Designing a minibinder for a putative pre-16S rRNA nuclease

The target is a putative pre-16S rRNA nuclease from Actinomycetota.

Target sequence: MRALGVDLGTKRIGIALSNSERTLATPYCVIHRSKNTLDDYAQIIAIANEWEASTLIFGLPISLDGTLGPAARKTNEEIQDIGKLTEIGIETFDERFTTITAERMLKEQNKGRRKSRDLVDQIAASIILQAWLDSQLKSKKIMTADVENE

Starting binder: SLYREEQVREIGRRLAPKFTEEEQGILALLVGQMIRVKDQPEALGQFMRFLEREAKKYPFVAKTLKEFRKFVAQ

The predicted pose of the binder on its target:
């Protein structure tokens, strides 16, 4: 079953989708936040149901020193609210473990980023989801490392 | 193959001078994604549909998609 990556931004929610084998993440769409937060959450759940995703992966914007700042605490509150609305599995992923190159490009975005905001938010969601997928494949890779094909 | 991977990188190098610095940064991410998905038909299809949608809004994505379609058709 697929996994769905969710990047909870203040104005936009970035969405990424895995393939059925959960090896590759792809940017999928952006949800523009509305006046009704429950409708926004319903859109996330509807996308997950459409693709039969069994897991939602939320990025946690934890501070580099490992503390939970206001952004991370707000994200946790929203994740709890979404969890009340669905039986879909919910997991979090520490954003500090994304690639530095992709993260640096997104952080240096201030020049011209406003013209590409929807695109960048979707890519950011896919970076988070891909990092989570890679973390899951590590245990499978260890299990198969003893087999040599000749 | 490494040959096919290099073809995607060459697309990136050919397009980059035509794009702004912000677009070049995004192009690098798109090239990396194409390399990751090129041999996985389901993920490739998802990525191509994403590019088709964003191409309607961003001319530099449309130019990138045009080159990626040629690559996929080979």
């Amino acid at each position: 079953m697929r996994a769905l990556g969710v990047d909870l931004g203040t104005k936009r929610i970035g969405i990424a989708l895995s393939n059925s084998e959960r090896t590759l993440a792809t940017p999928y769409c952006v949800i523009h936040r509305s006046k009704n937060t429950l409708d926004d959450y319903a859109q996330i759940i509807a996308i997950a149901n459409e693709w039969e995703a069994s897991t939602l992966i939320f990025g946690l914007p934890i501070s580099l020193d490992g503390t939970l700042g206001p952004a991370a605490r707000k994200t946790n509150e929203e994740i709890q609210d979404i969890g009340k609305l669905t039986e879909i599995g919910i997991e979090t992923f520490d954003e500090r473990f994304t690639t530095i190159t992709a993260e640096r490009m997104l952080k240096e975005q201030n020049k011209g980023r406003r013209k590409s905001r929807d695109l960048v938010d979707q890519i950011a969601a896919s970076i988070i989801l891909q990092a989570w997928l890679d973390s899951q494949l590590k245990s499978k890779k260890i299990m198969t490392a003893d087999v040599e094909n000749e | 193959s490494l040959y096919r991977e290099e073809q995607v990188r060459e697309i990136g190098r050919r397009l980059a001078p035509k794009f702004t610095e912000e677009e070049q940064g995004i192009l690098a991410l798109l090239v990396g994604q194409m390399i990751r998905v090129k041999d996985q038909p389901e993920a490739l299809g998802q990525f191509m549909r994403f590019l088709e949608r964003e191409a309607k809004k961003y001319p530099f994505v449309a130019k990138t998609l045009k080159e990626f379609r040629k690559f996929v058709a080979q």

Every structure here is predicted, and each binding outcome is computed from those structures rather than measured.

The first round makes F60L in the binder's fourth helix, where F60 rests against the target's L119. How does the result compare with the parent sequence, the best design so far? It is predicted to bind worse, so F60 stays. Leucine keeps no lasting contact with the target, and the salt bridge from binder K57 to target D118 disappears. The smaller side chain probably cannot reach L119.

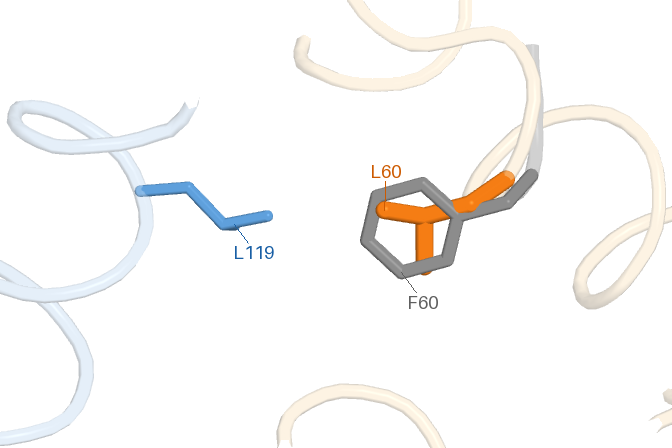
F60L beside target L119, with the old side chain in gray, the new one in orange and target residues in blue. In every panel, a dashed line is a polar contact in that particular model; the text counts only contacts that most of the models share.

Binder E42, in the third helix, forms a salt bridge with target R2, touches N19 and hydrogen-bonds to S20. Is the E42K version a better binder? No, it is predicted to be far poorer and is dropped. Lysine holds none of those contacts, and binder Q46 loses its hydrogen bond to R2. A positive charge is probably unwelcome beside that arginine.

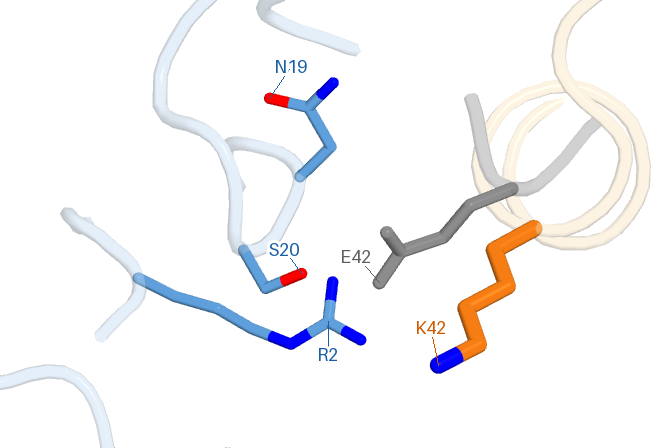
E42K with target R2, N19 and S20.

In the binder's second helix, R36 only grazes target L24. What does R36I do to affinity? It lowers the predicted affinity, so arginine remains. Isoleucine does settle against L24, but binder F47 loses touch with target T26. The contacts do not clearly explain the decline.

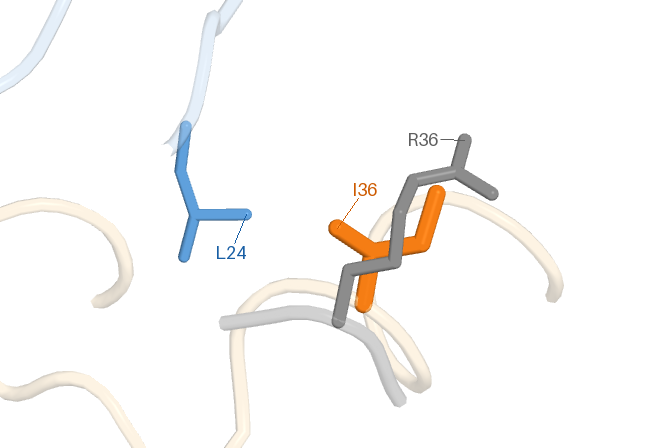
R36I next to target L24.

Binder I26, also in the second helix, leans on target L119. Following I26F, how does binding compare with the parent sequence? It is predicted to be far worse, and the substitution is discarded. The ring reaches target M105, S116, L119, V120 and I123, while binder E54 comes away from L119. Despite its wider reach, phenylalanine may be too bulky to let the neighboring helices sit properly.

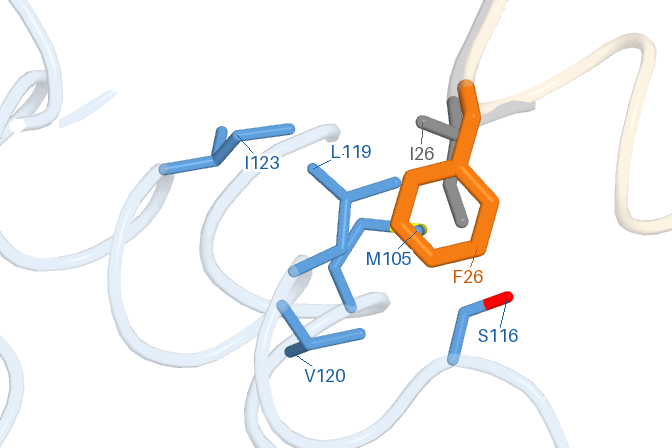
I26F among target M105, S116, L119, V120 and I123.

This round returns to binder E42, the partner of target R2, N19 and S20. Does E42R make a better binder? No, it makes a far poorer one in the prediction, and E42 stays. Arginine finds no stable partner, and the bond from binder Q46 to R2 is lost again. With lysine and arginine behaving alike, charge reversal is the likely cause.

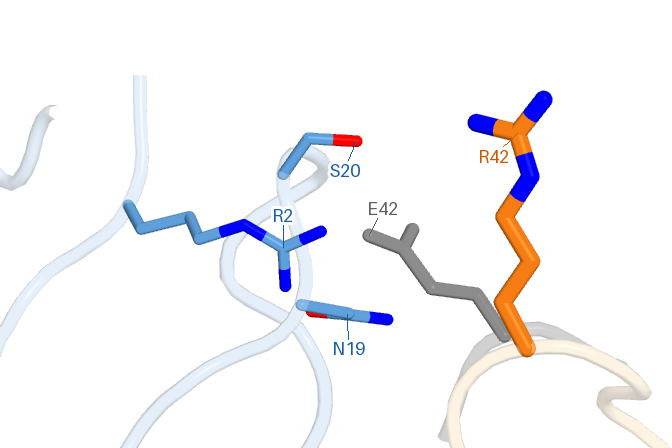
E42R with target R2, N19 and S20.

F50, in the binder's third helix, lies against target P27, L119 and Q122. What happens to affinity with F50Y? Predicted affinity falls sharply, so the parent sequence stands. The binder can no longer be placed reliably on the target, leaving no new contacts to interpret. Tyrosine adds only a hydroxyl, which suggests this largely nonpolar site lacks either room or a partner for it.

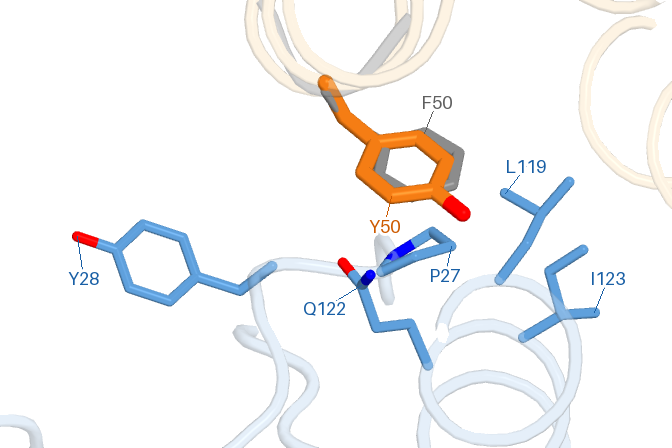
F50Y with target P27, L119, Q122 and nearby residues.

Q40 sits in the loop between the binder's second and third helices, hydrogen-bonding to target N19 and touching L24. How does Q40N compare with the parent sequence? It is predicted to bind better and becomes the new parent sequence. Asparagine keeps the L24 contact but gives up the hydrogen bond, and binder F47 leaves target T26. A shorter amide may suit the loop's shape, though the contacts alone do not account for the gain.

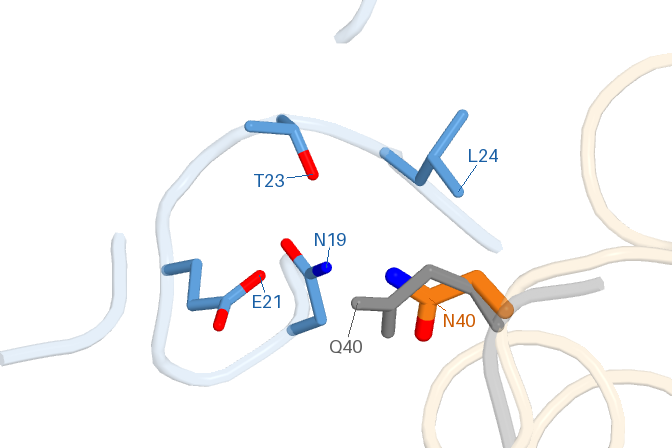
Q40N near target N19, E21, T23 and L24.

Binder A43, early in the third helix, also touches target L24. Is the A43V version an improvement? No, it is predicted to bind more weakly and is set aside. Valine touches both N19 and L24, but binder E42 loses its hold on N19 and S20 and ends up near the target's negatively charged E21. A new hydrogen bond from binder R53 to target Q122 does not make up the difference. The extra bulk seems to push E42 out of place.

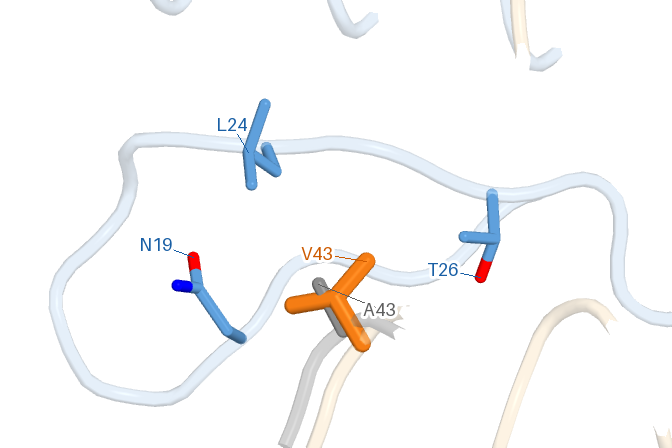
A43V with target N19, L24 and T26.

One helical turn along, binder Q46 hydrogen-bonds to target R2 and T26 and rests against T26. What does Q46N do to affinity? It leaves the predicted affinity about the same and is not adopted. Asparagine still touches T26 but makes neither hydrogen bond, so those bonds appear to contribute little overall.

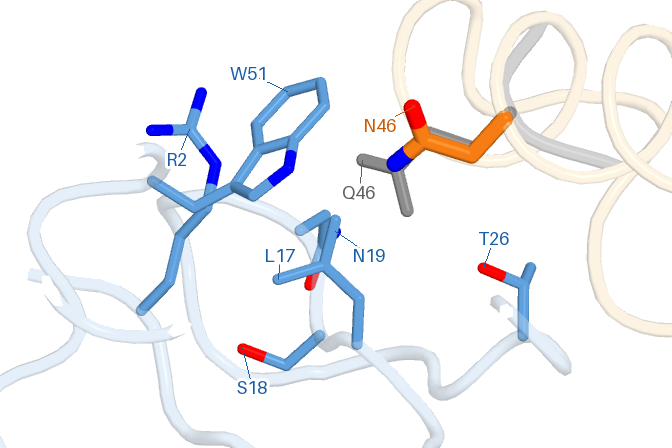
Q46N with target R2, T26 and their neighbors.

The next substitution is F50S, at the binder ring that meets target P27, L119 and Q122. How does it compare with the parent sequence? Binding is predicted to be far worse, and F50 is kept. As with tyrosine, no trustworthy arrangement of the complex emerges. Serine removes the ring and tyrosine adds to it, yet both bring a hydroxyl, so the site probably needs a closely fitting, nonpolar side chain.

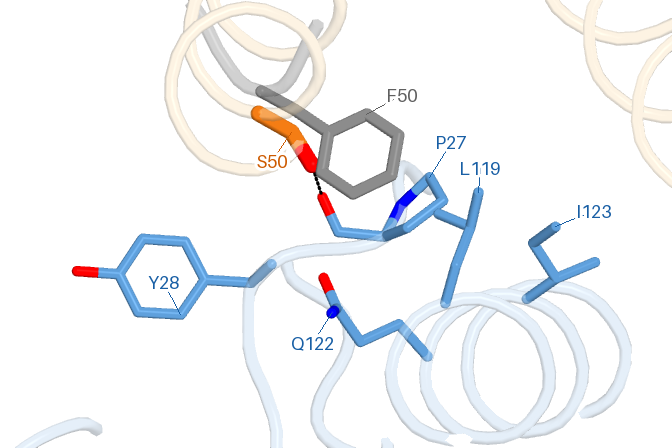
F50S with target P27, L119, Q122 and nearby residues.

Q33, in the binder's second helix, hydrogen-bonds to the backbone of target A25. Is Q33I a better binder than the parent sequence? Yes, it is predicted to be better, and it joins Q40N in the new parent sequence. Isoleucine sits against target P27, and binder F47 now meets that proline too. Enclosing its nonpolar ring is probably worth more than the lost hydrogen bond.

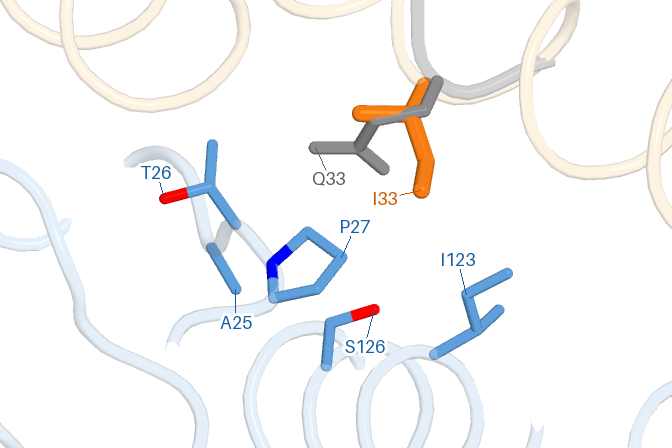
Q33I with target A25, P27 and surrounding residues.

With I33 in place, binder Q46 still hydrogen-bonds to target R2 and T26. What does Q46N do to affinity in this setting? Predicted affinity is essentially unchanged, so glutamine stays. Asparagine now only brushes target L17, S18, T26 and W51, further evidence that little depends on the glutamine's bonds.

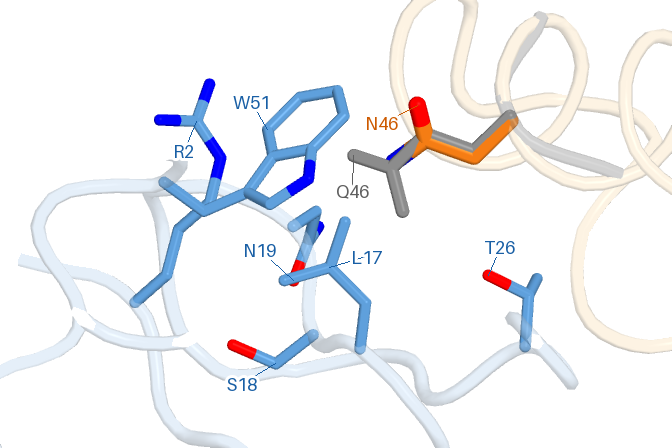
Q46N in the I33 binder, with target R2, L17, S18, T26 and W51.

In the current parent sequence, binder I26 touches target L119 and V120. Following I26V, how does the binder compare? It is predicted to bind comparably, and I26 is retained. Valine keeps L119 and lets go of V120. Taken with the phenylalanine result, this suggests the site tolerates a little less bulk but not much more.

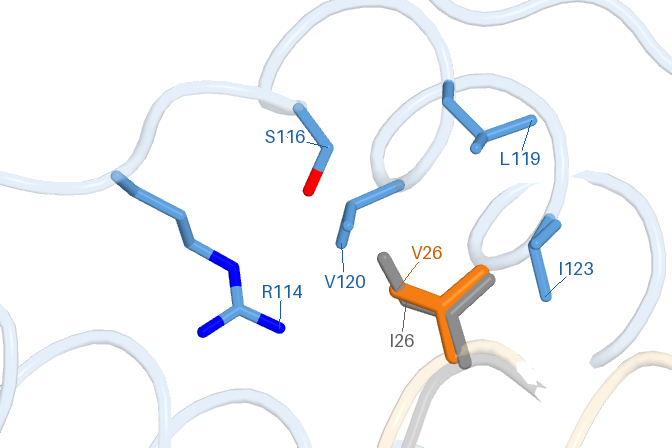
I26V with target L119, V120 and their neighbors.

Binder F47, in the third helix, now lies against target P27. Does F47Y give a better binder? No, the two are predicted to be on par, so the parent sequence is unchanged. Tyrosine keeps P27 and also touches T26. There seems to be room for a hydroxyl here, unlike at binder position 50, but no benefit from it.

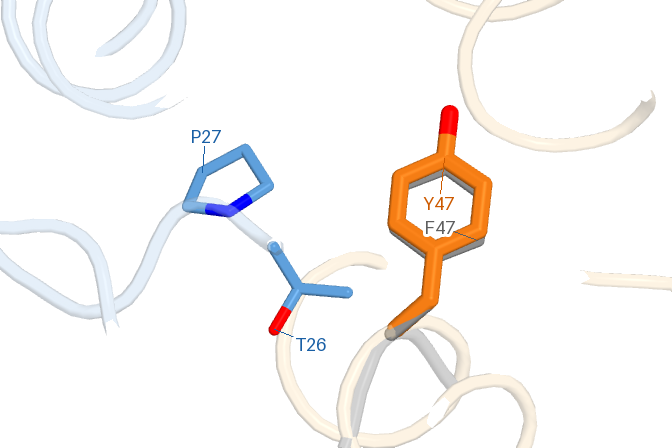
F47Y beside target T26 and P27.

Q46F puts a ring in place of the binder amide that bonds to target R2 and T26. What does that do to affinity? The predicted affinity holds roughly level, and the substitution is not carried forward. Phenylalanine lies against target R2, L17, T26 and W51. That packing may offset the lost bonds, or, as asparagine suggests, the position may simply be undemanding.

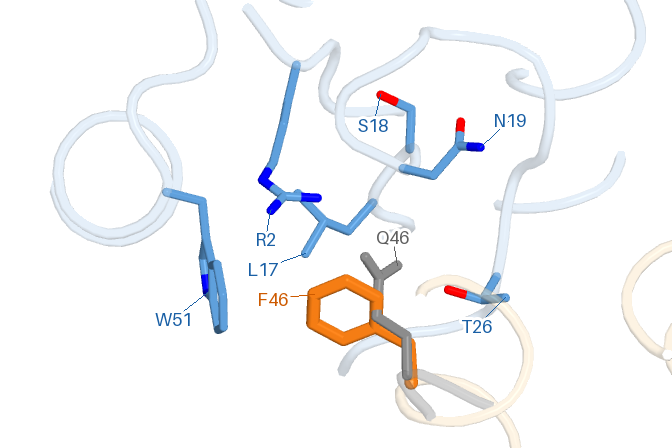
Q46F with target R2, L17, T26 and W51.

Binder E22, in the second helix, touches target R114 and hydrogen-bonds to the backbone and side chain of S116. How does E22S compare with the parent sequence? Predicted binding is similar, and E22 stays. Serine hydrogen-bonds to R114 instead, so this target loop appears to accept more than one polar arrangement.

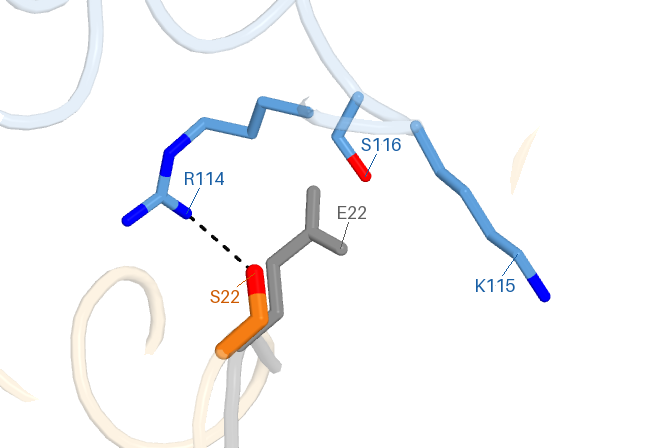
E22S beside target R114, K115 and S116.

E42D shortens the binder's acidic side chain that engages target R2, N19 and S20. Is this version the better binder? No, it is predicted to be about equal, and glutamate is kept. Aspartate preserves the R2 salt bridge, the N19 contact and the bond to the S20 backbone, though it lies near target E21. Binder Q46 loses its hydrogen bonds and touches target W51. Set against lysine and arginine, the result suggests that negative charge matters more here than length.

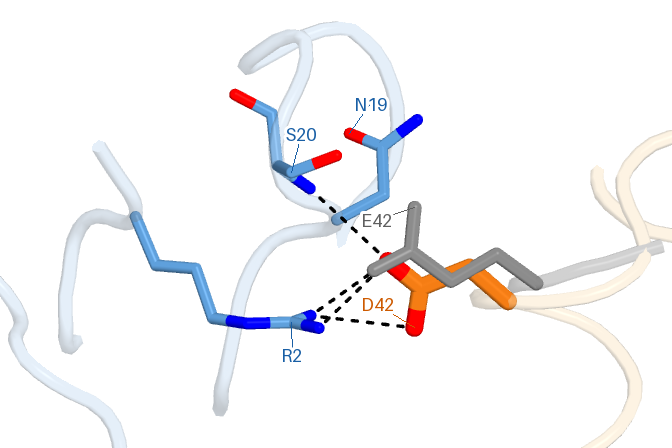
E42D with target R2, N19 and S20.

The best design overall carries Q33I and Q40N. It is predicted to bind far better than the starting binder, and its interface is modelled with confidence.

Final binder: SLYREEQVREIGRRLAPKFTEEEQGILALLVGIMIRVKDNPEALGQFMRFLEREAKKYPFVAKTLKEFRKFVAQ

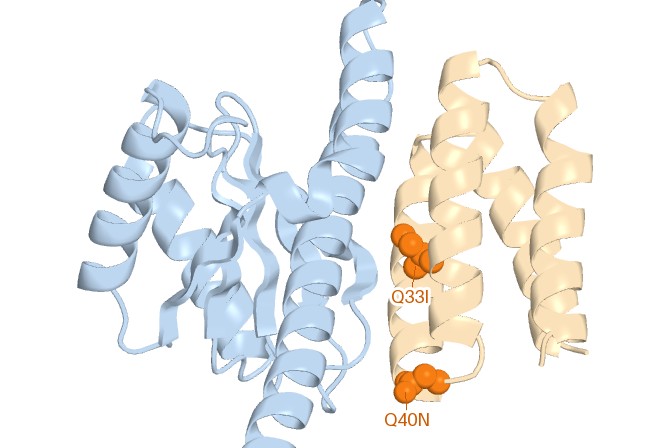
The final complex, with the target in pale blue, the binder in pale orange and the side chains that differ from the start as orange spheres.

What the predictions favor against this target is close nonpolar packing around its P27 and L119. Binder position 50 spans both and does best as phenylalanine, with tyrosine and serine both very costly. Isoleucine at binder position 33 and either phenylalanine or tyrosine at 47 cover P27. Target L119 is best served by phenylalanine rather than leucine at binder position 60, and by isoleucine or valine at 26, where phenylalanine should be avoided.

Near target R2, N19 and S20, the predictions favor an acidic residue at binder position 42 and strongly disfavor a basic one. Beside target L24, they prefer alanine to valine at binder position 43 and asparagine to glutamine at 40. They also prefer arginine to isoleucine at binder position 36, which in the final model touches target Q130 and forms a salt bridge with D134. Binder positions 22 and 46 are more forgiving of the substitutions tried. Extra contacts alone are a poor guide, especially when a larger side chain makes them at its neighbors' expense.